Shaping a nanobody against a DUF2958 protein

A tyrosine sits on a helix of our target, the DUF2958 domain-containing protein from Bacteroidales. Like any tyrosine, it offers an aromatic ring to lean against and a hydroxyl that can give or take a hydrogen bond. It shares the site with a glutamate, another tyrosine on a loop, and several leucines and isoleucines.

The target sequence is: MITSELQKRLADYPLYSQDGKHKDALCIAVFYLGNIRWYIMEGQQEGNDFTLYGIVTGLQETEYGYQSVTEMESITYDASEYGLGTLRIEQDKDFKPCTLAEIEDAELQAFLSRLYDKD

Our binder is a nanobody of 115 residues, which starts as: QLQLVESGGGLVQAGGSMRLSCAASRNILAYSLGWHRQAPGKQRELVAKILGDSTIYADSVKGRFTISRDNTKNTVYLQMNSLKVEDTAVYYCAAVDISTNRLYWGQGTQVTVSS

Predicted complex (target, then binder):
């Protein structure tokens, strides 16, 4: 899950390094499982694991959260009846880093507006 | 806890059409969704299911039934055309959380096809 290239990039964005940036926080990588998305802004090694920090969409609630890479690697779904094989959380290899505000995900943008835009 | 509530069932003449709806209590983006049915004295069987844009149908309903979803309304549908008496059953909505593999069922809606 954590490639050498991703780990190198995340060395510049340890946990808490983008506090206060709100919508201008840089999204470094995107992971997905079906329609679930993990928008990752920060990460660092913690003990025998690696901790990612970001926003998850496609679950029951959109929220900021800390994610264990060991736990993410354990998640699988058997989609072989659809001809899709076993689904795992994977990195979007075509994603280029951009700010949270620039990401085309309506659920994400609605969440950011609720948090940061004045009524 | 995902809750699923089916509606739209009832009595219909053979050759007719009917649309079932299943309303979910939360967004459905993380789920594989489907319809199953159980006729009297028979085992529950898959009718149709959907994951993303991919669909699966039982052979007995291919070409007659269509599953669809509206993620903005947290609803999954079963459009049933060219109904046969053999389609008479209780129809159940089902959802599988693709991140936990947990399965959820609705309470069912009766479909009765009369000749």

Every structure and outcome here is predicted by a model, and none is measured in an experiment. Numbering runs sequentially along each chain and follows no antibody scheme. We compare each variant with the best design so far, which we call the reference. At first that is the starting nanobody, which the model cannot place on the target with confidence.

We begin in CDR3, the binder's third recognition loop, with Ile98Leu. This swap is predicted to impair binding. It keeps the side chain's size and moves its branch farther from the backbone, but neither design has a reliable pose, so no contact can explain the result. Ile98 stays.

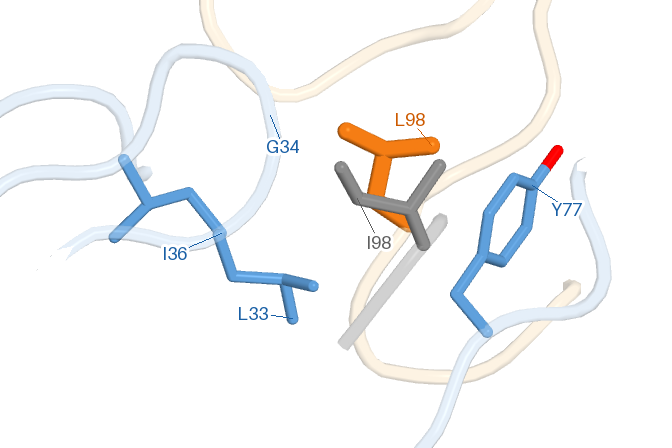
Ile98Leu near target Leu33, Gly34, Ile36 and Tyr77, with the old side chain gray, the new one orange and the target's residues blue. Here and below, any dashes link polar atoms that lie close in one sampled model; the text counts only contacts that most of the models share.

In CDR1, Ser32Met exchanges a small hydroxyl side chain for a long, nonpolar one. Computed binding goes down. The placement is still uncertain, which leaves the cause open, and the reference is unchanged.

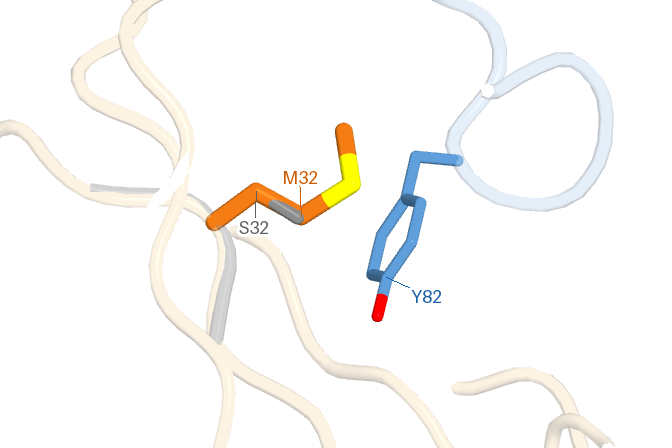
Ser32Met beside target Tyr82, with the old binder laid onto the new pose.

At the same position we try Ser32Asp. Predicted affinity increases greatly. The nanobody now takes a confident pose, in which Asp32 hydrogen-bonds to and rests against the target's loop tyrosine, Tyr77, and its helix tyrosine, Tyr82. A carboxylate is a good acceptor for tyrosine hydroxyls, so it plausibly bridges the pair in a way that serine and methionine cannot. This variant becomes the reference.

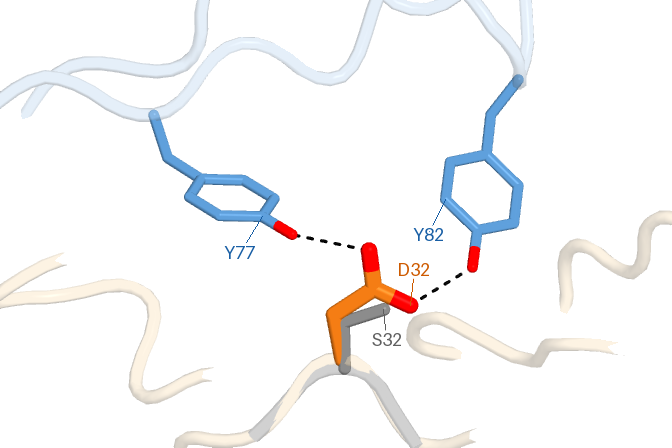
Ser32Asp with target Tyr77 and Tyr82.

Moving to CDR2, we have Gly52Asp. The modelled interface deteriorates sharply. Gly52 has no lasting contact with the target, yet with aspartate there the pose becomes unreliable. Lost side-chain contacts cannot be the reason; perhaps the loop needs glycine's flexibility, or has no room for a charged group. We keep the glycine.

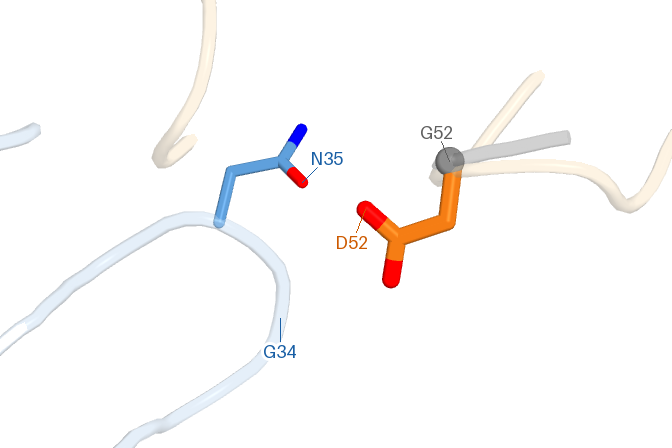
Gly52Asp laid onto the earlier design's pose, near target Gly34 and Asn35.

The next variant pairs Ile50Leu with Ser54Asn, both in CDR2. It scores far below the reference. Before the swaps, the backbone of Ile50 hydrogen-bonds to target Tyr82, and Ser54 lies against that same residue. Afterwards the model finds no dependable placement. The loop's fit around the tyrosine may be disturbed, though we cannot say by which swap, and neither is kept.

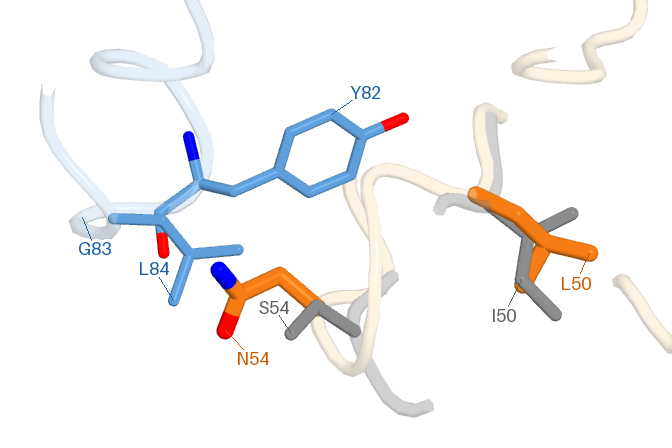
Ser54Asn and Ile50Leu laid onto the earlier design's pose, with target Tyr82, Gly83 and Leu84.

Now take Leu51Ile in CDR2 together with Ile98Leu in CDR3. Computed binding goes down steeply. In the reference, Leu51 presses on target Tyr82, while Ile98 nestles among target Leu33, Ile36 and Tyr77. The variant loses its well-defined pose. Both swaps preserve size and greasiness, which suggests that side-chain shape matters. Ile98Leu was also unfavorable alone, but in a design without a settled pose, so we cannot divide the blame here. Both are dropped.

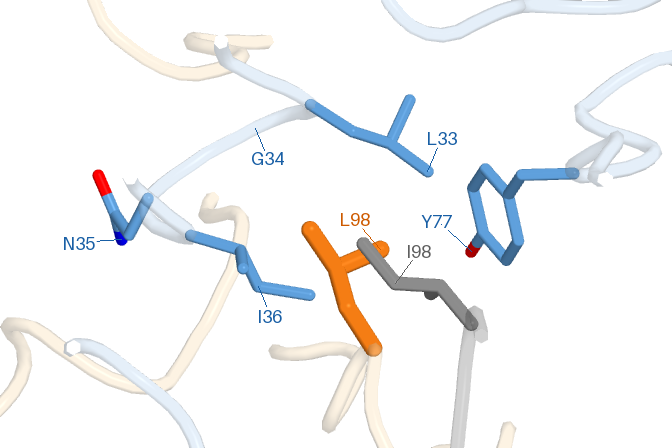
Ile98Leu among target Leu33, Gly34, Asn35, Ile36 and Tyr77.

Another pair combines Ile56Val in CDR2 with Ser99Leu in CDR3. The modelled interface improves. Ser99 only grazes a nonpolar patch on the target, whereas Leu99 settles against its Ile36, Leu59 and Ile75. The smaller Val56 keeps its contact with target Tyr82 and gives up Glu81. Elsewhere, binder Lys49 now leans on that glutamate, binder Asn27 gains packing and a backbone hydrogen bond with target Gln60, and binder Leu29 leaves target Asn35. Covering the patch with leucine is a likely source of the gain, although neither swap is tested alone. Both pass into the new reference.

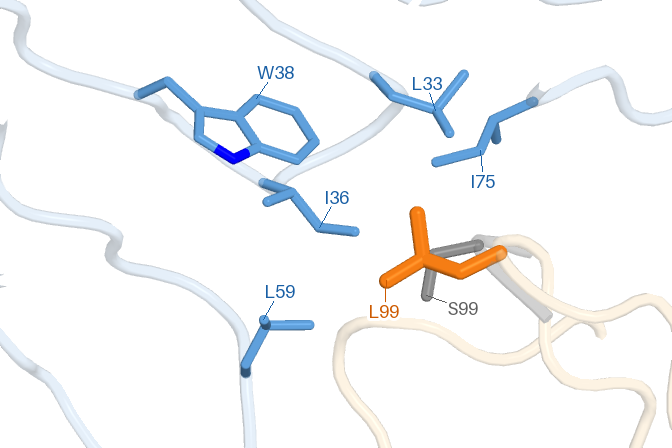
Ser99Leu with target Leu33, Ile36, Trp38, Leu59 and Ile75.

Next come Leu33Asn in the binder's CDR1 and Asn101Thr in its CDR3. Predicted affinity decreases. Binder Leu33 merely brushes target Tyr82, and asparagine there holds no contact. Asn101 hydrogen-bonds to the backbone of target Thr76 and lies against Tyr77, while threonine only skims them. Its hydroxyl may lack the reach of the amide, but the swap at 33 could also unsettle the nanobody itself. The reference stands.

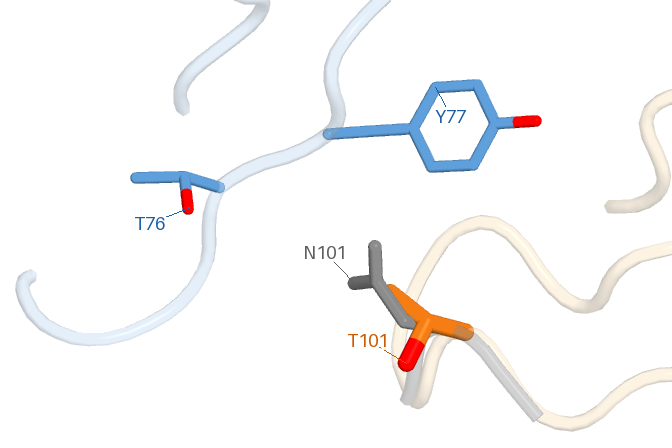
Asn101Thr next to target Thr76 and Tyr77.

With Lys49Tyr in CDR2, the variant scores below the reference. Either side chain packs against target Glu81 and Tyr82, but only lysine forms a salt bridge with the glutamate. Binder Asn27 also loses its packing against target Gln60. The positive charge seems to supply something that a neutral ring cannot, and Lys49 remains.

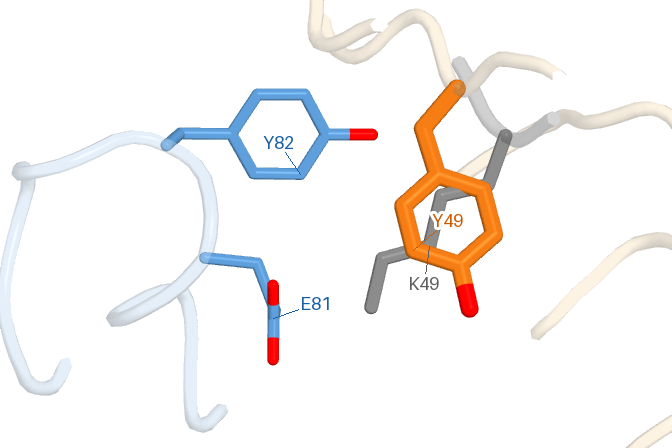
Lys49Tyr with target Glu81 and Tyr82.

Farther along CDR2 is Thr55Asp. Computed binding is essentially unchanged. Old and new residues both make only glancing contact with target Tyr82, as we might expect at a tolerant edge of the interface. Binder Leu99 picks up target Trp38 without evident benefit, and the swap is not carried forward.

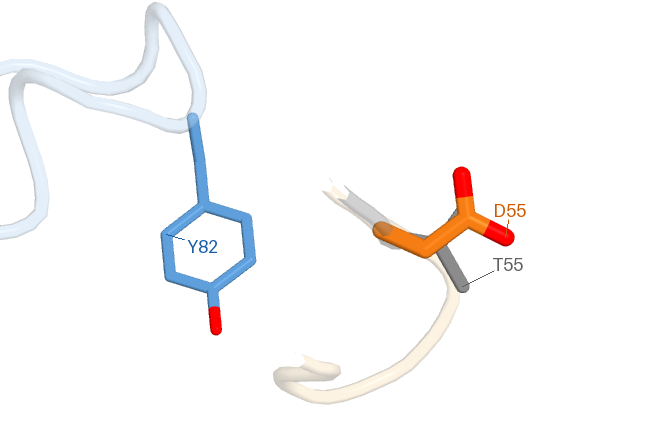
Thr55Asp near target Tyr82.

We return to CDR1 for Asp32Gly. Removing the side chain is predicted to impair binding. The hydrogen bonds and packing with target Tyr77 and Tyr82 vanish from this position. The loss also spreads: binder Ile50 gives up its backbone bond to Tyr82, and binder Asn101 no longer rests on Tyr77. Asp32 therefore appears to help seat the tyrosines against the other loops, and we retain it.

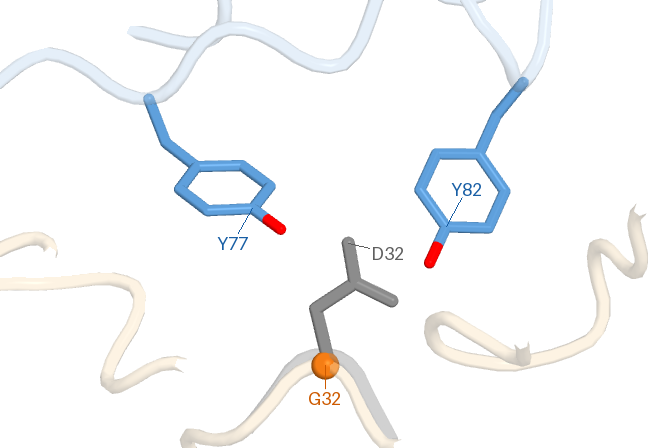
Asp32Gly with target Tyr77 and Tyr82.

In CDR3 we try Asp97Ile. Predicted affinity decreases by a wide margin. Neither residue is in steady touch with the target, so direct contacts do not explain this. Elsewhere, binder Asn27 loses its backbone bond and packing with target Gln60, while binder Leu99 gains target Trp38. The aspartate may support the shape of the binding loops, though that is conjecture. It stays.

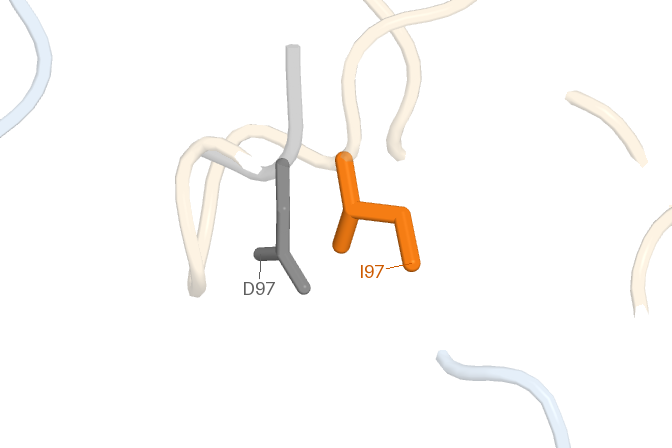
Asp97Ile, with no target residue close enough to be drawn.

Ser54Trp puts a bulky ring into CDR2. The variant scores about level with the reference. Tryptophan keeps serine's contact with target Tyr82 and extends to target Leu84, and binder Leu99 again meets target Trp38. There seems to be room here, but touching more surface brings no clear predicted gain. We continue with serine.

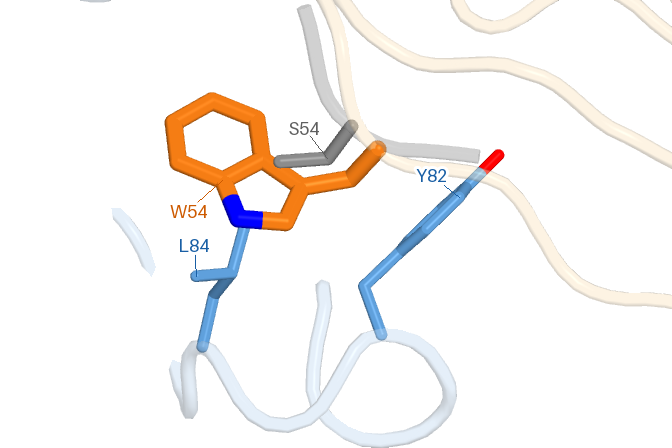
Ser54Trp alongside target Tyr82 and Leu84.

Consider Asp32Thr in CDR1 with Val56Leu in CDR2. The modelled interface deteriorates severely. In the reference, Asp32 bonds to both target tyrosines and Val56 sits against Tyr82; the variant cannot be placed with any certainty. Losing the carboxylate fits what we have seen at position 32, but the larger leucine may also crowd Tyr82. Neither swap is adopted.

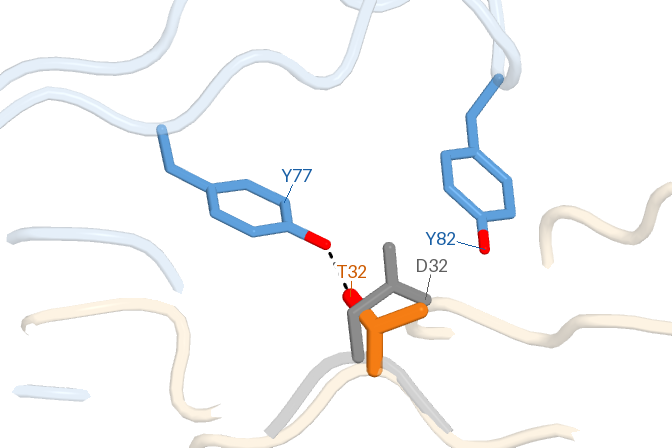
Asp32Thr with target Tyr77 and Tyr82.

Then we have Asn27Thr in CDR1 and Asn101Leu in CDR3. Together they are predicted to impair binding. Asn27 hydrogen-bonds to the backbone of target Leu59 and, through its own backbone, to target Gln60; threonine simply packs against Leu59. Leu101 still touches target Tyr77, but its side chain cannot bond to the Thr76 backbone. New packing, of binder Leu29 with target Asn35 and binder Leu99 with target Trp38, apparently fails to make up for the lost polar contacts. We cannot separate the two swaps, and both asparagines stay.

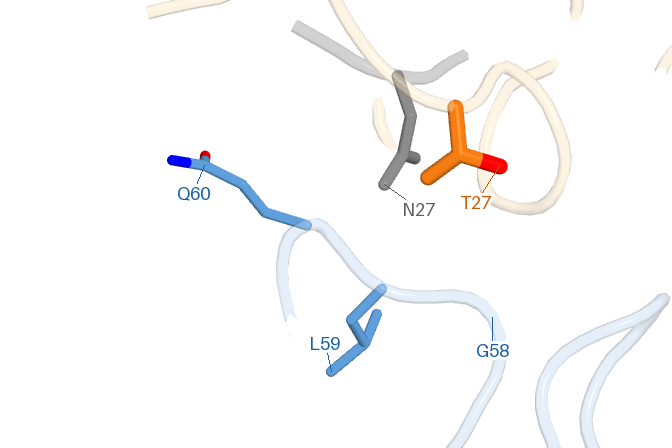
Asn27Thr near target Gly58, Leu59 and Gln60.

With Asn101Arg on its own in CDR3, computed binding goes down. Arginine preserves both the bond to the target's Thr76 backbone and the contact with Tyr77, so the local contacts do not account for the drop. Binder Asn27 does lose its packing against target Gln60, and a long, charged side chain may be costlier to hold in place than a compact amide. We keep Asn101.

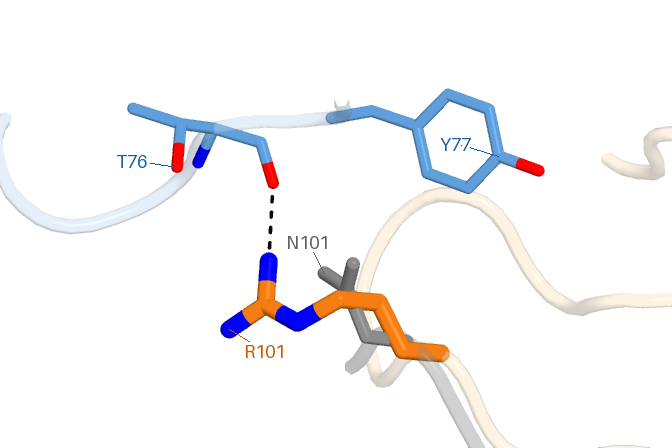
Asn101Arg beside target Thr76 and Tyr77.

The best design overall carries Ser32Asp, Ile56Val and Ser99Leu. It scores far above the start, and its predicted interface is confident.

Its sequence is: QLQLVESGGGLVQAGGSMRLSCAASRNILAYDLGWHRQAPGKQRELVAKILGDSTVYADSVKGRFTISRDNTKNTVYLQMNSLKVEDTAVYYCAAVDILTNRLYWGQGTQVTVSS

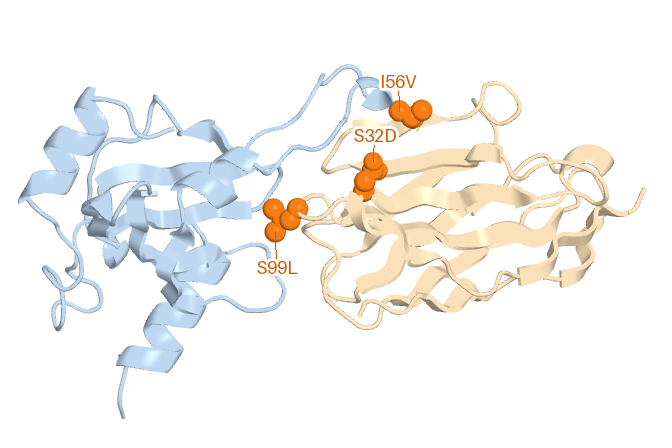
The whole final complex, with the target pale blue, the binder pale orange and the side chains that differ from the start as orange spheres.

So what does this target want from a binder? Above all, the predictions favor an aspartate at binder position 32, hydrogen-bonding to target Tyr77 and Tyr82. CDR2 surrounds Tyr82 with the backbone of Ile50 and with Leu51, Ser54 and Val56, while a positive lysine at 49 pairs with target Glu81. From CDR3 the predictions favor nonpolar side chains: Val96 and Ile98 against target Tyr77, and probably a leucine at 99 over target Ile36, Leu59 and Ile75. Compact amides at binder positions 27 and 101 appear to suit the target's loop backbone at Leu59 and Thr76.

The same predictions argue against removing the charge at binder position 32 or 49, putting aspartate in place of Gly52, or putting isoleucine in place of Asp97, even though those last two residues make no steady contact with the target. They also advise caution in exchanging leucine and isoleucine at binder positions 50, 51 and 98. Positions 54 and 55 accept a tryptophan and an aspartate respectively, but neither is predicted to bind more tightly for it.